The target is a bacterial GNAT family N-acetyltransferase.

Target sequence: MPLNAAHANVTVRRVDYANPHEAAALVELLDGYAQDLAGGGEPLRADVKKGLALALLQRTDAFSVMAWAEDDAGAPNRPSPVGLVNCFEGFSTFACKPLVNVHDVVVVPAWRGHRIAQRMLQVVEGIARDRGACKLTMEVLSGNHSALRAYAREGFAAYALDPQMGQAQFLQKKLD

Starting minibinder sequence: MRKFVVFLVRNRRGEIVILIFEKFADDILYLQAFYTAKDSEEVRRILREYFEKNPGEVEIIELD

Structure prediction before any mutation:
């Protein structure tokens, strides 16, 4: 049942990877994101969908936050998952302290523009502080101007050690 | 001729974030530079320095 954003309450909380309902919601949201052009344009592989939540549960450095929407217009409804952030703890050698990498930020299309990402990132920030992290990091496509504006509001800034050397680049080398 | 859209966004700390995009169509913008400024004077200095090196048409949009 689709929810109307004008009539829904949204709550944001940590995902329990061991809970089957929350695990399924996490996989569903990530699979939807993976099929988006920004996410690669292809669904998650079947083995990933089956194993992801357990794999995340087994890690001490992973946590996720989910936004849940429910219609408060008088009929009981189950909350619908509308947003997801997946995070992994890393380490800042220069600070000798943890950092938290914000790996995925997903908001379902119907809920974009309602500050859902900002609300989830605020919860992530609280969790990161509790872990002793000195910063949050993330990667964002340079053409995603709406996300960049939202992240700027939340205090994200460009990573640069020397402004004359330009902006950091995100590079990969596949290992097969 | 290059076209730019600059968004000025105030963050939760009260700082002004300067997002400089190159514009290729109404909905196609690519981030070229990302700066943080403490006040409007610093914004003007940063924009002047950037656009001296990167001439073009500039639209500045202040976001709430």
């Amino acid at each position: 049942m689709p929810l109307n954003a004008a009539h829904a309450n949204v709550t944001v909380r940590r995902v329990d990877y061991a809970n089957p309902h929350e695990a399924a919601a996490l996989v569903e949201l990530l699979d939807g994101y993976a099929q988006d052009l920004a996410g690669g344009g292809e669904p998650l592989r079947a083995d990933v969908k089956k194993g992801l939540a357990l794999a995340l549960l087994q890690r001490t450095d992973a946590f996720s936050v989910m936004a849940w929407a429910e219609d408060d217009a008088g009929a009981p409804n189950r909350p619908s998952p509308v947003g997801l952030v997946n995070c992994f703890e890393g380490f800042s050698t220069f600070a000798c302290k943890p950092l938290v990498n914000v790996h995925d930020v997903v908001v379902v299309p119907a809920w974009r523009g309602h500050r859902i990402a900002q609300r989830m990132l605020q919860v992530v920030e609280g969790i990161a502080r509790d872990r002793g992290a000195c910063k949050l990091t993330m990667e964002v496509l340079s053409g995603n101007h709406s996300a960049l504006r939202a992240y700027a509001r939340e205090g994200f800034a460009a990573y640069a050690l020397d402004p004359q050397m330009g902006q950091a680049q995100f590079l990969q080398k596949k290992l097969d | 001729m290059r076209k730019f859209v600059v968004f000025l966004v105030r963050n939760r700390r009260g700082e002004i974030v300067i997002l400089i995009f190159e514009k290729f169509a109404d909905d196609i913008l690519y981030l070229q530079a990302f700066y943080t400024a403490k006040d409007s004077e610093e914004v003007r200095r940063i924009l002047r320095e950037y656009f001296e090196k990167n001439p073009g048409e500039v639209e500045i949009i202040e976001l709430d």

Every structure and outcome here is predicted by computation, and none has been measured.

## Variant 1: position 13

What happens when the binder's loop takes the replacement Arg13 to Tyr?

Result: Predicted affinity is higher than for the starting design, and Tyr13 is carried forward. The arginine has no steady partner on the target, whereas the tyrosine rests against target Gly155. Glycine leaves its backbone exposed, which probably offers a good surface for a flat ring.

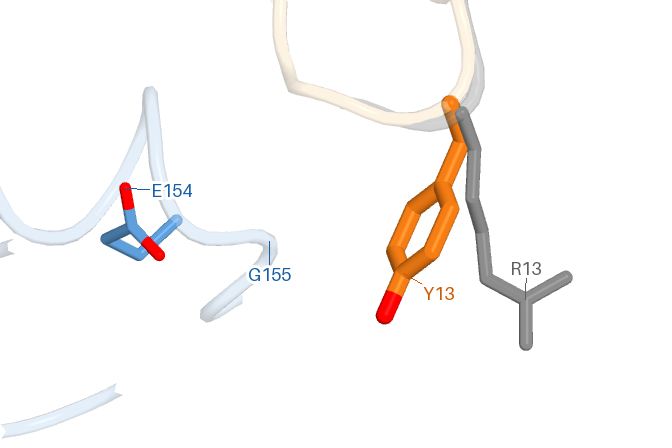
Arg13 to Tyr near target Glu154 and Gly155, with the old side chain in gray, the new one in orange and target residues in blue. Here and below, any dashes link polar atoms that lie close in one sampled model; the description keeps to bonds found in a majority of the models.

## Variant 2: position 11

How does Asn11 to His, on the binder's first strand, compare with the best design so far?

Result: It brings a large predicted loss, so Asn11 stays. The asparagine lies against target Arg153, but with histidine the binder cannot be placed reliably. The ring may be too bulky here, although there are no dependable new contacts to confirm this.

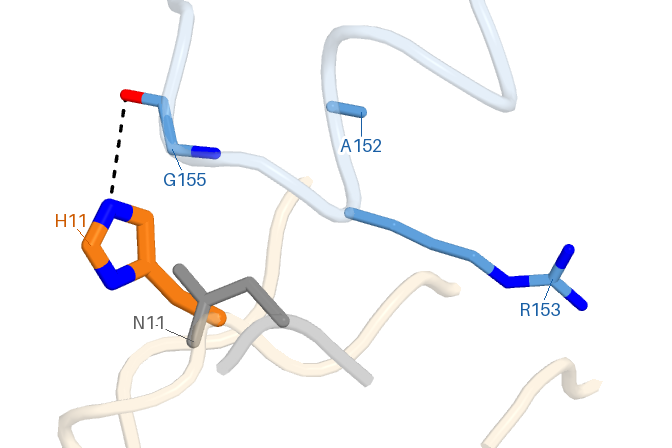
Asn11 to His, with target Ala152, Arg153 and Gly155.

## Variant 3: position 12

What does reversing a charge in the binder's loop, Arg12 to Glu, do?

Result: Predicted affinity is far lower, and Arg12 is kept. The arginine forms salt bridges with target Glu125 and Glu154, while its backbone hydrogen-bonds to that of target Arg153. The variant has no trustworthy docked arrangement, plausibly because it would point a negative charge at two others.

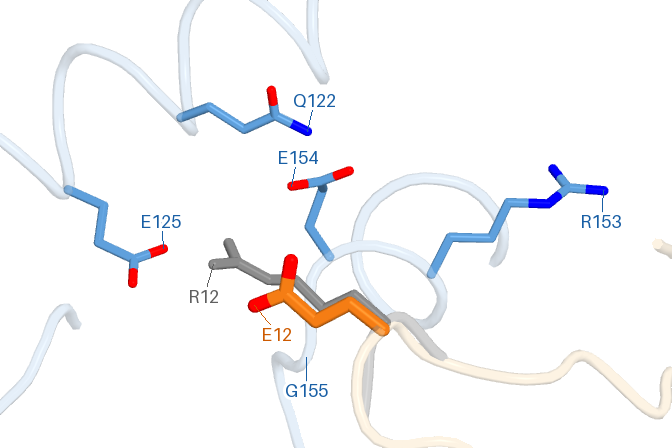
Arg12 to Glu, laid onto the earlier design's pose, with target residues including Glu125, Arg153 and Glu154.

## Variant 4: position 29

Does Leu29 to Phe, on the binder's third strand, make a difference?

Result: The prediction is about the same, and Leu29 remains. Both side chains sit against target His145. An aromatic ring can pair well with histidine, but here it seems to offer nothing beyond what leucine supplies.

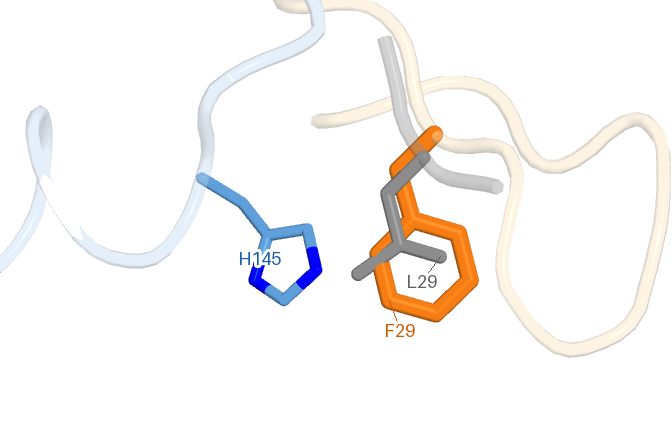
Leu29 to Phe beside target His145.

## Variant 5: position 7

What follows from adding a hydroxyl on the binder's first strand, with Phe7 to Tyr?

Result: Predicted affinity is essentially unchanged, so the design keeps Phe7. Either ring leans on target Arg149. The shared ring probably provides the useful surface, since the hydroxyl picks up no new partner.

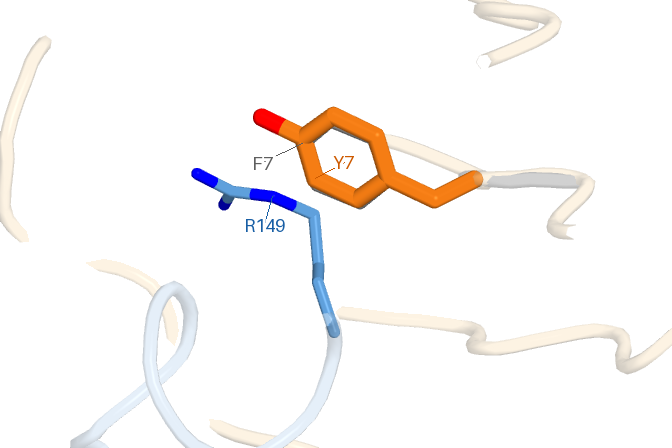
Phe7 to Tyr beside target Arg149.

## Variant 6: position 64

How does the binder fare with Asp64 to Ala at its C-terminus?

Result: The predicted loss is large, and Asp64 is retained. The aspartate hydrogen-bonds through its backbone to target Arg153, while the alanine variant has no reliable placement. Alanine has the same backbone, so that contact does not explain the loss. A negative charge may help at longer range near the target's arginines.

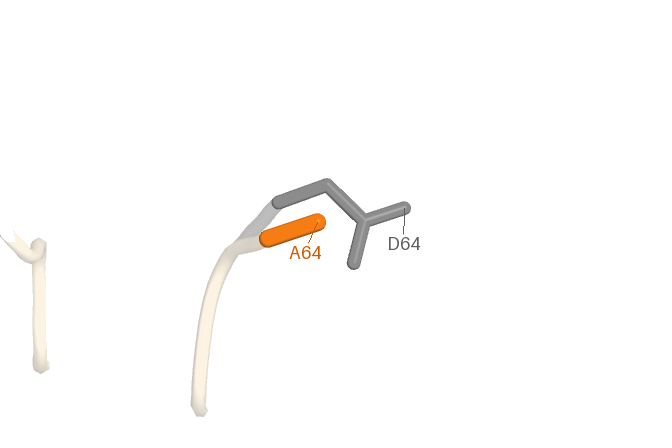
Asp64 to Ala, with no target residue close enough to be drawn.

## Variant 7: position 34

What is the effect of Phe34 to Arg on the binder's third strand?

Result: Predicted affinity falls far below that of the best design so far, which keeps Phe34. The phenylalanine covers target Ala152, Ala157 and Ala158. With arginine, the way the two proteins meet becomes uncertain. A long, charged side chain probably suits this patch poorly, since the alanines cannot balance its charge.

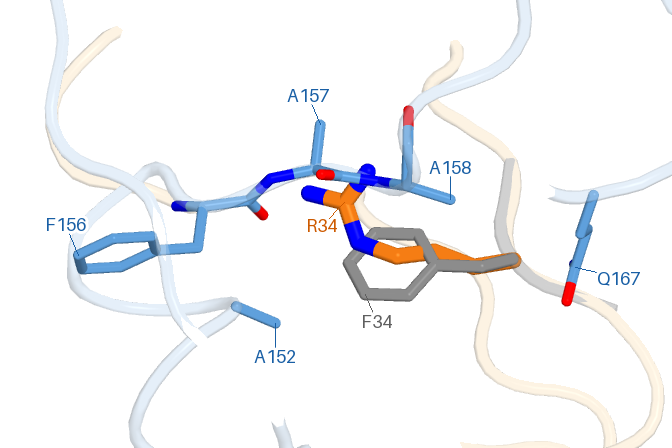
Phe34 to Arg, laid onto the earlier design's pose, with target residues including Ala152, Ala157 and Ala158.

## Variant 8: position 29

How does a flexible side chain on the binder's third strand, Leu29 to Met, compare?

Result: This is a predicted gain, and Met29 joins the best design so far. Methionine touches target His145, just as leucine does, so the contacts alone do not account for the difference. Its unbranched, sulfur-containing chain may settle more closely against the histidine ring than leucine or phenylalanine can.

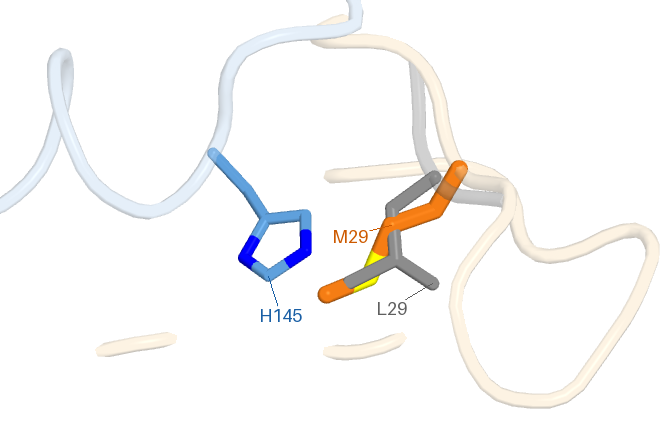
Leu29 to Met beside target His145.

## Variant 9: position 63

What happens when Leu63 to Glu puts a charge on the binder's fourth strand?

Result: Predicted affinity is higher, and Glu63 is carried forward. Leucine simply lies against target Arg149. Glutamate preserves that contact and adds salt bridges to target Arg149 and Arg153. Elsewhere, binder Asp27 loses its hydrogen bond to target His145, but the new charge pairing appears to outweigh this.

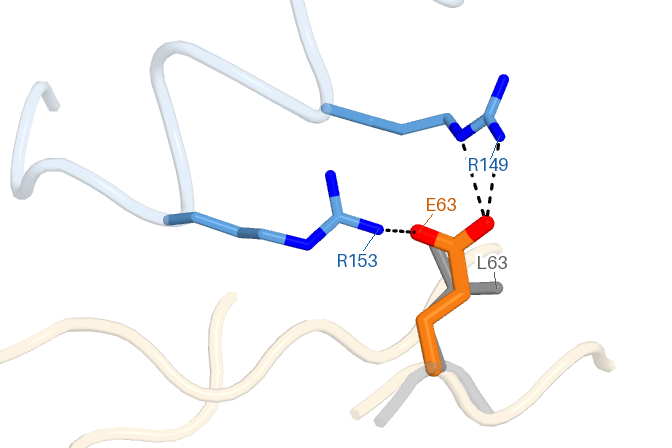
Leu63 to Glu, with target Arg149 and Arg153.

## Variant 10: position 21

What does the hydroxyl of Phe21 to Tyr do on the binder's second strand?

Result: It causes a large predicted loss, and Phe21 stays. Both rings contact target His145 and Leu148, and tyrosine adds a hydrogen bond to the backbone of His145. Meanwhile, binder Val9 loses touch with target Ala152. Accommodating the hydroxyl may shift the binder or strip water from a polar group, at a cost the new bond does not repay.

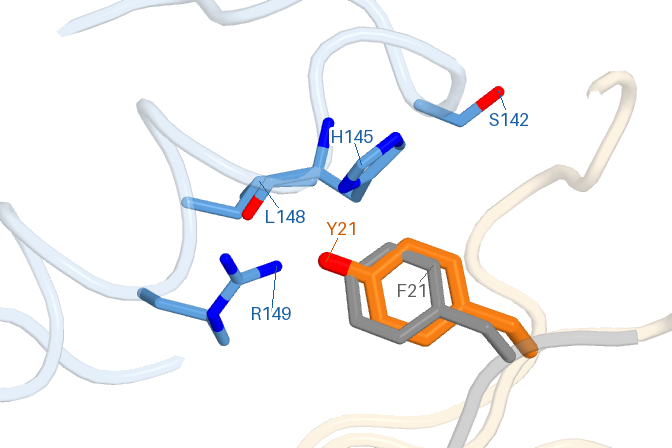
Phe21 to Tyr, with target Ser142, His145, Leu148 and Arg149.

## Variant 11: position 7

How does the design respond to Phe7 to Ala, which removes a ring from the binder's first strand?

Result: Predicted affinity is lower, so Phe7 is kept. Phenylalanine rests on target Arg149, which alanine hardly reaches. Binder Val9 now meets that arginine and binder Leu19 meets target Leu148, apparently without making up the difference. Since tyrosine is tolerated here, a broad ring seems to be what matters.

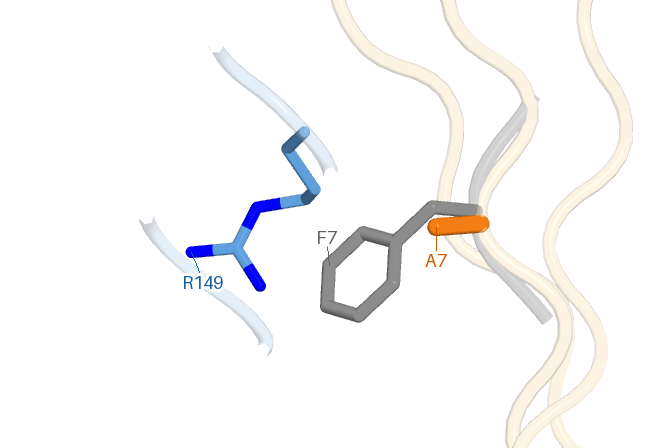
Phe7 to Ala beside target Arg149.

## Variant 12: position 34

What comes of Phe34 to Gln, a polar but uncharged replacement on the binder's third strand?

Result: There is no clear predicted gain or loss, and Phe34 remains. The ring's contacts with target Ala152, Phe156, Ala157 and Ala158 give way to a hydrogen bond with the backbone of Phe156.

Elsewhere, binder Leu19 gains contact with target Leu148 and Ala152, and binder Tyr30 with target Ser142. Binder Val9 parts from target Ala152, and binder Tyr13 from target Gly155. These changes seem to cancel out.

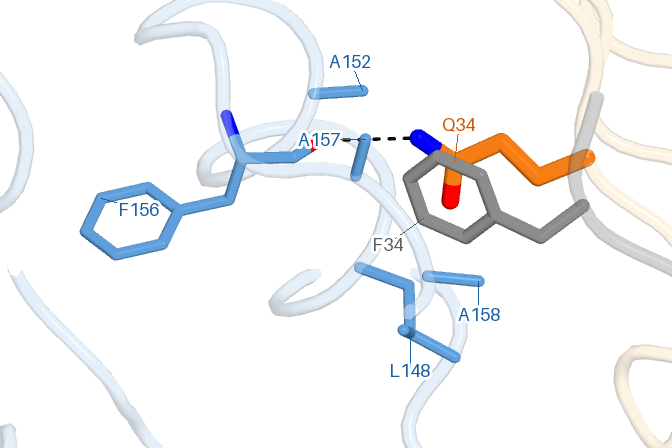
Phe34 to Gln, with target residues including Ala152, Phe156, Ala157 and Ala158.

## Variant 13: position 29

How does Met29 to Arg, adding a positive charge to the binder's third strand, turn out?

Result: The outcome is a predicted loss, so Met29 is retained. Methionine sits against target His145, whereas arginine only grazes target Ser142, Gly143 and His145. Leucine, phenylalanine and methionine all maintain the histidine contact, suggesting that this spot prefers a nonpolar partner.

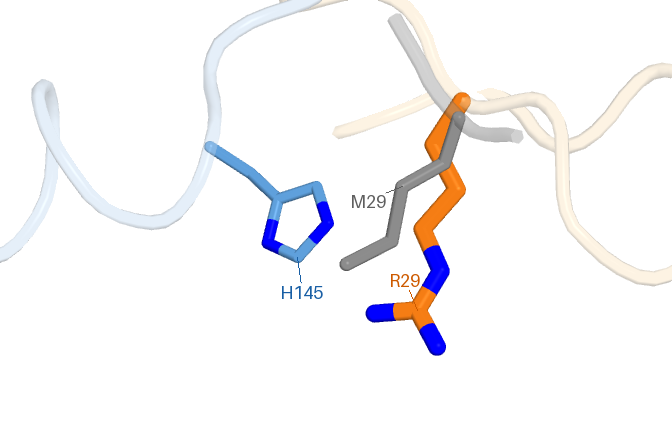
Met29 to Arg beside target His145.

## Variant 14: position 12

What does the loop replacement Arg12 to Glu do now that the binder carries Met29 and Glu63?

Result: Predicted affinity is lower, and Arg12 stays. The backbone hydrogen bond to target Arg153 and the contact with target Glu154 survive, but the salt bridges to target Glu125 and Glu154 become close encounters between like charges. The loss is milder than in variant 3, perhaps because Met29 and Glu63 together help hold the binder in place.

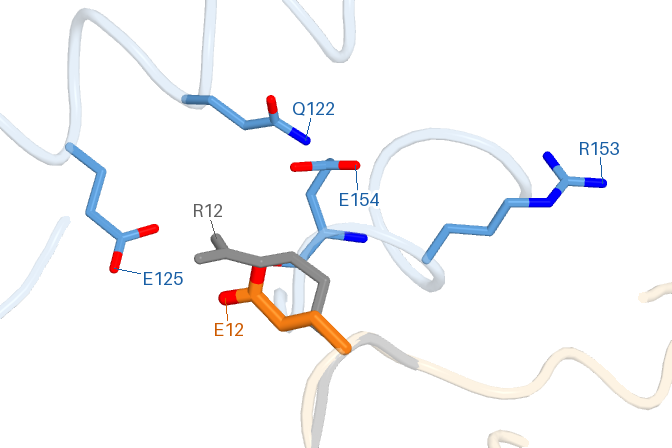
Arg12 to Glu, with target Gln122, Glu125, Arg153 and Glu154.

## Variant 15: position 34

Does a smaller nonpolar side chain, Phe34 to Leu, matter on the binder's third strand?

Result: Predicted affinity holds about level, and Phe34 is kept. Leucine still reaches target Ala157 and Ala158, but not Ala152 or Phe156. Binder Leu19 picks up target Leu148 and Ala152, and binder Tyr30 picks up target Ser142, which may compensate. As with glutamine, the ring appears dispensable.

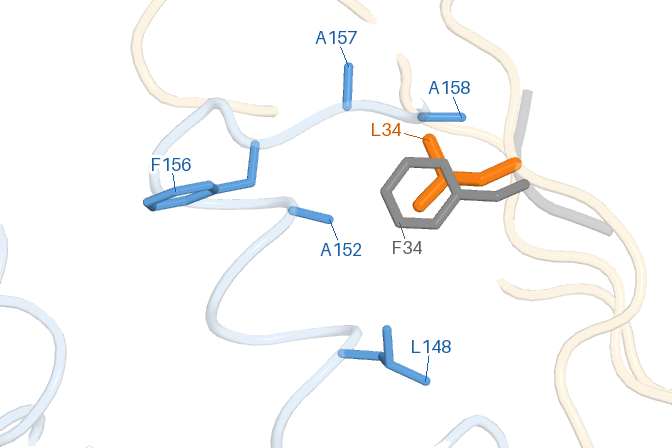
Phe34 to Leu, with target residues including Ala152, Phe156, Ala157 and Ala158.

## Variant 16: position 31

What happens when Leu31 to Ile moves a side-chain branch on the binder's third strand?

Result: The prediction hardly moves, so Leu31 remains. Both residues touch target Ser142 and Leu148 and share a backbone-to-backbone hydrogen bond with Ser142. Binder Leu19 also gains contact with target Ala152. The backbone bond and a nonpolar side chain of this size seem to be enough, wherever the branch lies.

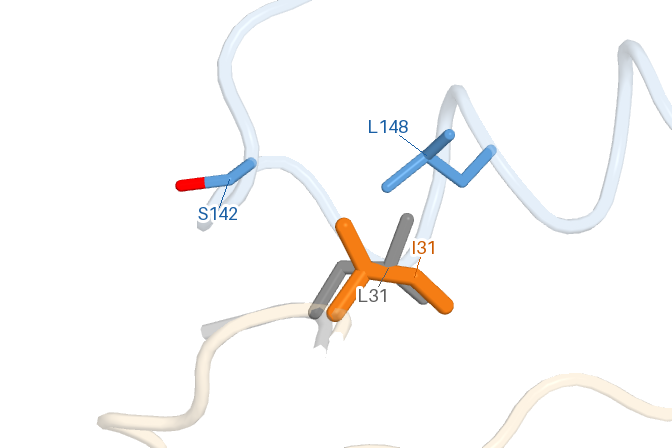
Leu31 to Ile, with target Ser142 and Leu148.

## Variant 17: position 19

What is the effect of trimming Leu19 to Ala on the binder's second strand?

Result: A large predicted loss follows, and Leu19 is retained. Leucine lies against target Arg149, while alanine has no lasting contact with the target. Binder Asp27 regains its hydrogen bond to target His145, but this does not rescue the variant. Removing the leucine probably leaves a gap within the interface.

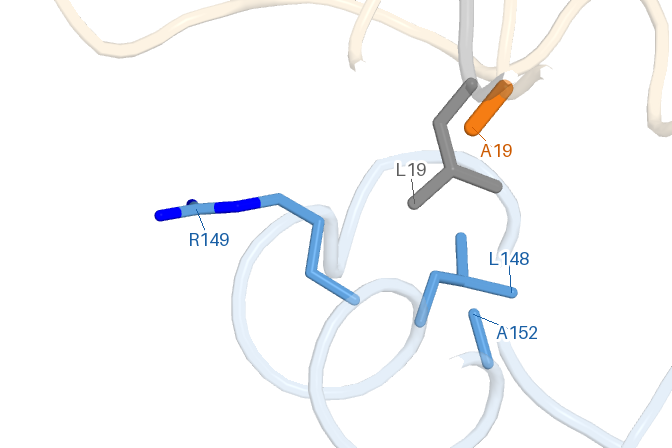
Leu19 to Ala, with target Leu148, Arg149 and Ala152.

## Variant 18: position 12

How does Arg12 to Lys, exchanging positive side chains in the binder's loop, compare?

Result: Predicted affinity is much the same, and the design keeps Arg12. Lysine reproduces the salt bridges to target Glu125 and Glu154, the close contact with Glu154 and the backbone bond to target Arg153. Set beside the glutamate variants, this points to positive charge as the important feature.

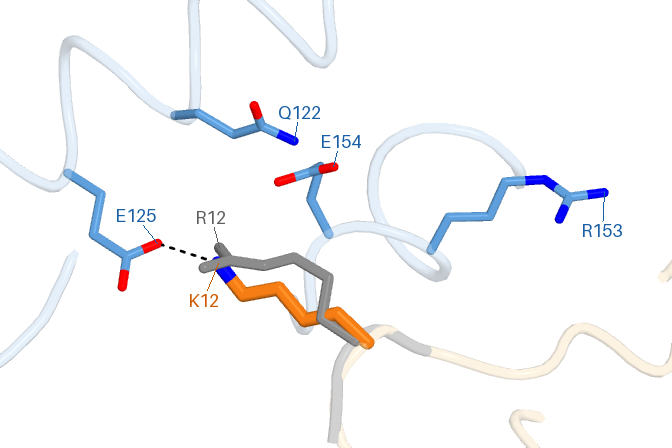
Arg12 to Lys, with target Gln122, Glu125, Arg153 and Glu154.

## Variant 19: position 17

What is the effect of shortening Val17 to Ala on the binder's second strand?

Result: It gives a predicted gain, and Ala17 is carried forward. Valine presses on target Ala152, which alanine only brushes. Binder Leu19 gains contact with target Leu148 and Ala152, while binder Phe34 loses target Phe156. The smaller residue may let the strand settle closer to the target's helix. However, the same Leu19 contacts appear in variants with no predicted gain, so they are not a full explanation.

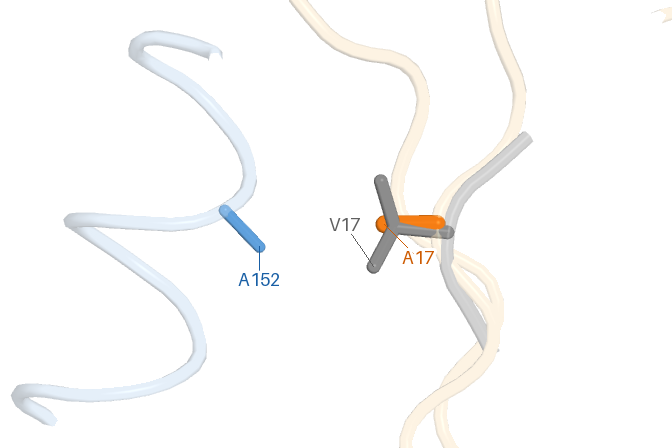
Val17 to Ala beside target Ala152.

## The best design overall

Variant 19 is the best design, combining Arg13 to Tyr, Val17 to Ala, Leu29 to Met and Leu63 to Glu. Its predicted affinity is far higher than that of the starting design, and its interface is modelled with confidence.

Final sequence: MRKFVVFLVRNRYGEIAILIFEKFADDIMYLQAFYTAKDSEEVRRILREYFEKNPGEVEIIEED

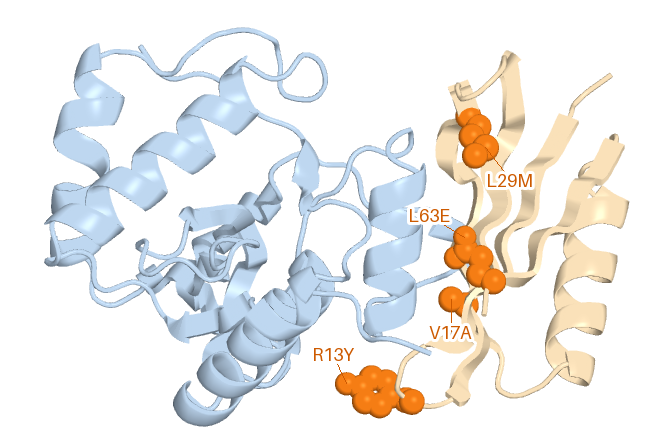
The whole final complex, with the target in pale blue, the binder in pale orange and the side chains that differ from the start as orange spheres.

## What this target wants from a binder

The predictions favor a largely nonpolar face of binder strands laid over the target helix bearing His145, Leu148, Arg149 and Ala152. On the binder, that means an aromatic ring at position 7, leucine at 19, phenylalanine at 21 and leucine or isoleucine at 31. Methionine does best of the residues tried at 29, and alanine is preferred to valine at 17.

Around this face, the predictions favor complementary charges: arginine or lysine at binder position 12 for target Glu125 and Glu154, and glutamate at binder position 63 for target Arg149 and Arg153. Binder Tyr13 adds cover over target Gly155, while binder position 34 accepts phenylalanine, leucine or glutamine.

The binder replacements to avoid, according to the predictions, are glutamate at 12, arginine at 29 or 34, tyrosine at 21 and alanine at 7 or 19. Histidine at 11 and alanine at 64 also bring large predicted losses, so Asn11 and Asp64 are best kept even though their roles are less clear.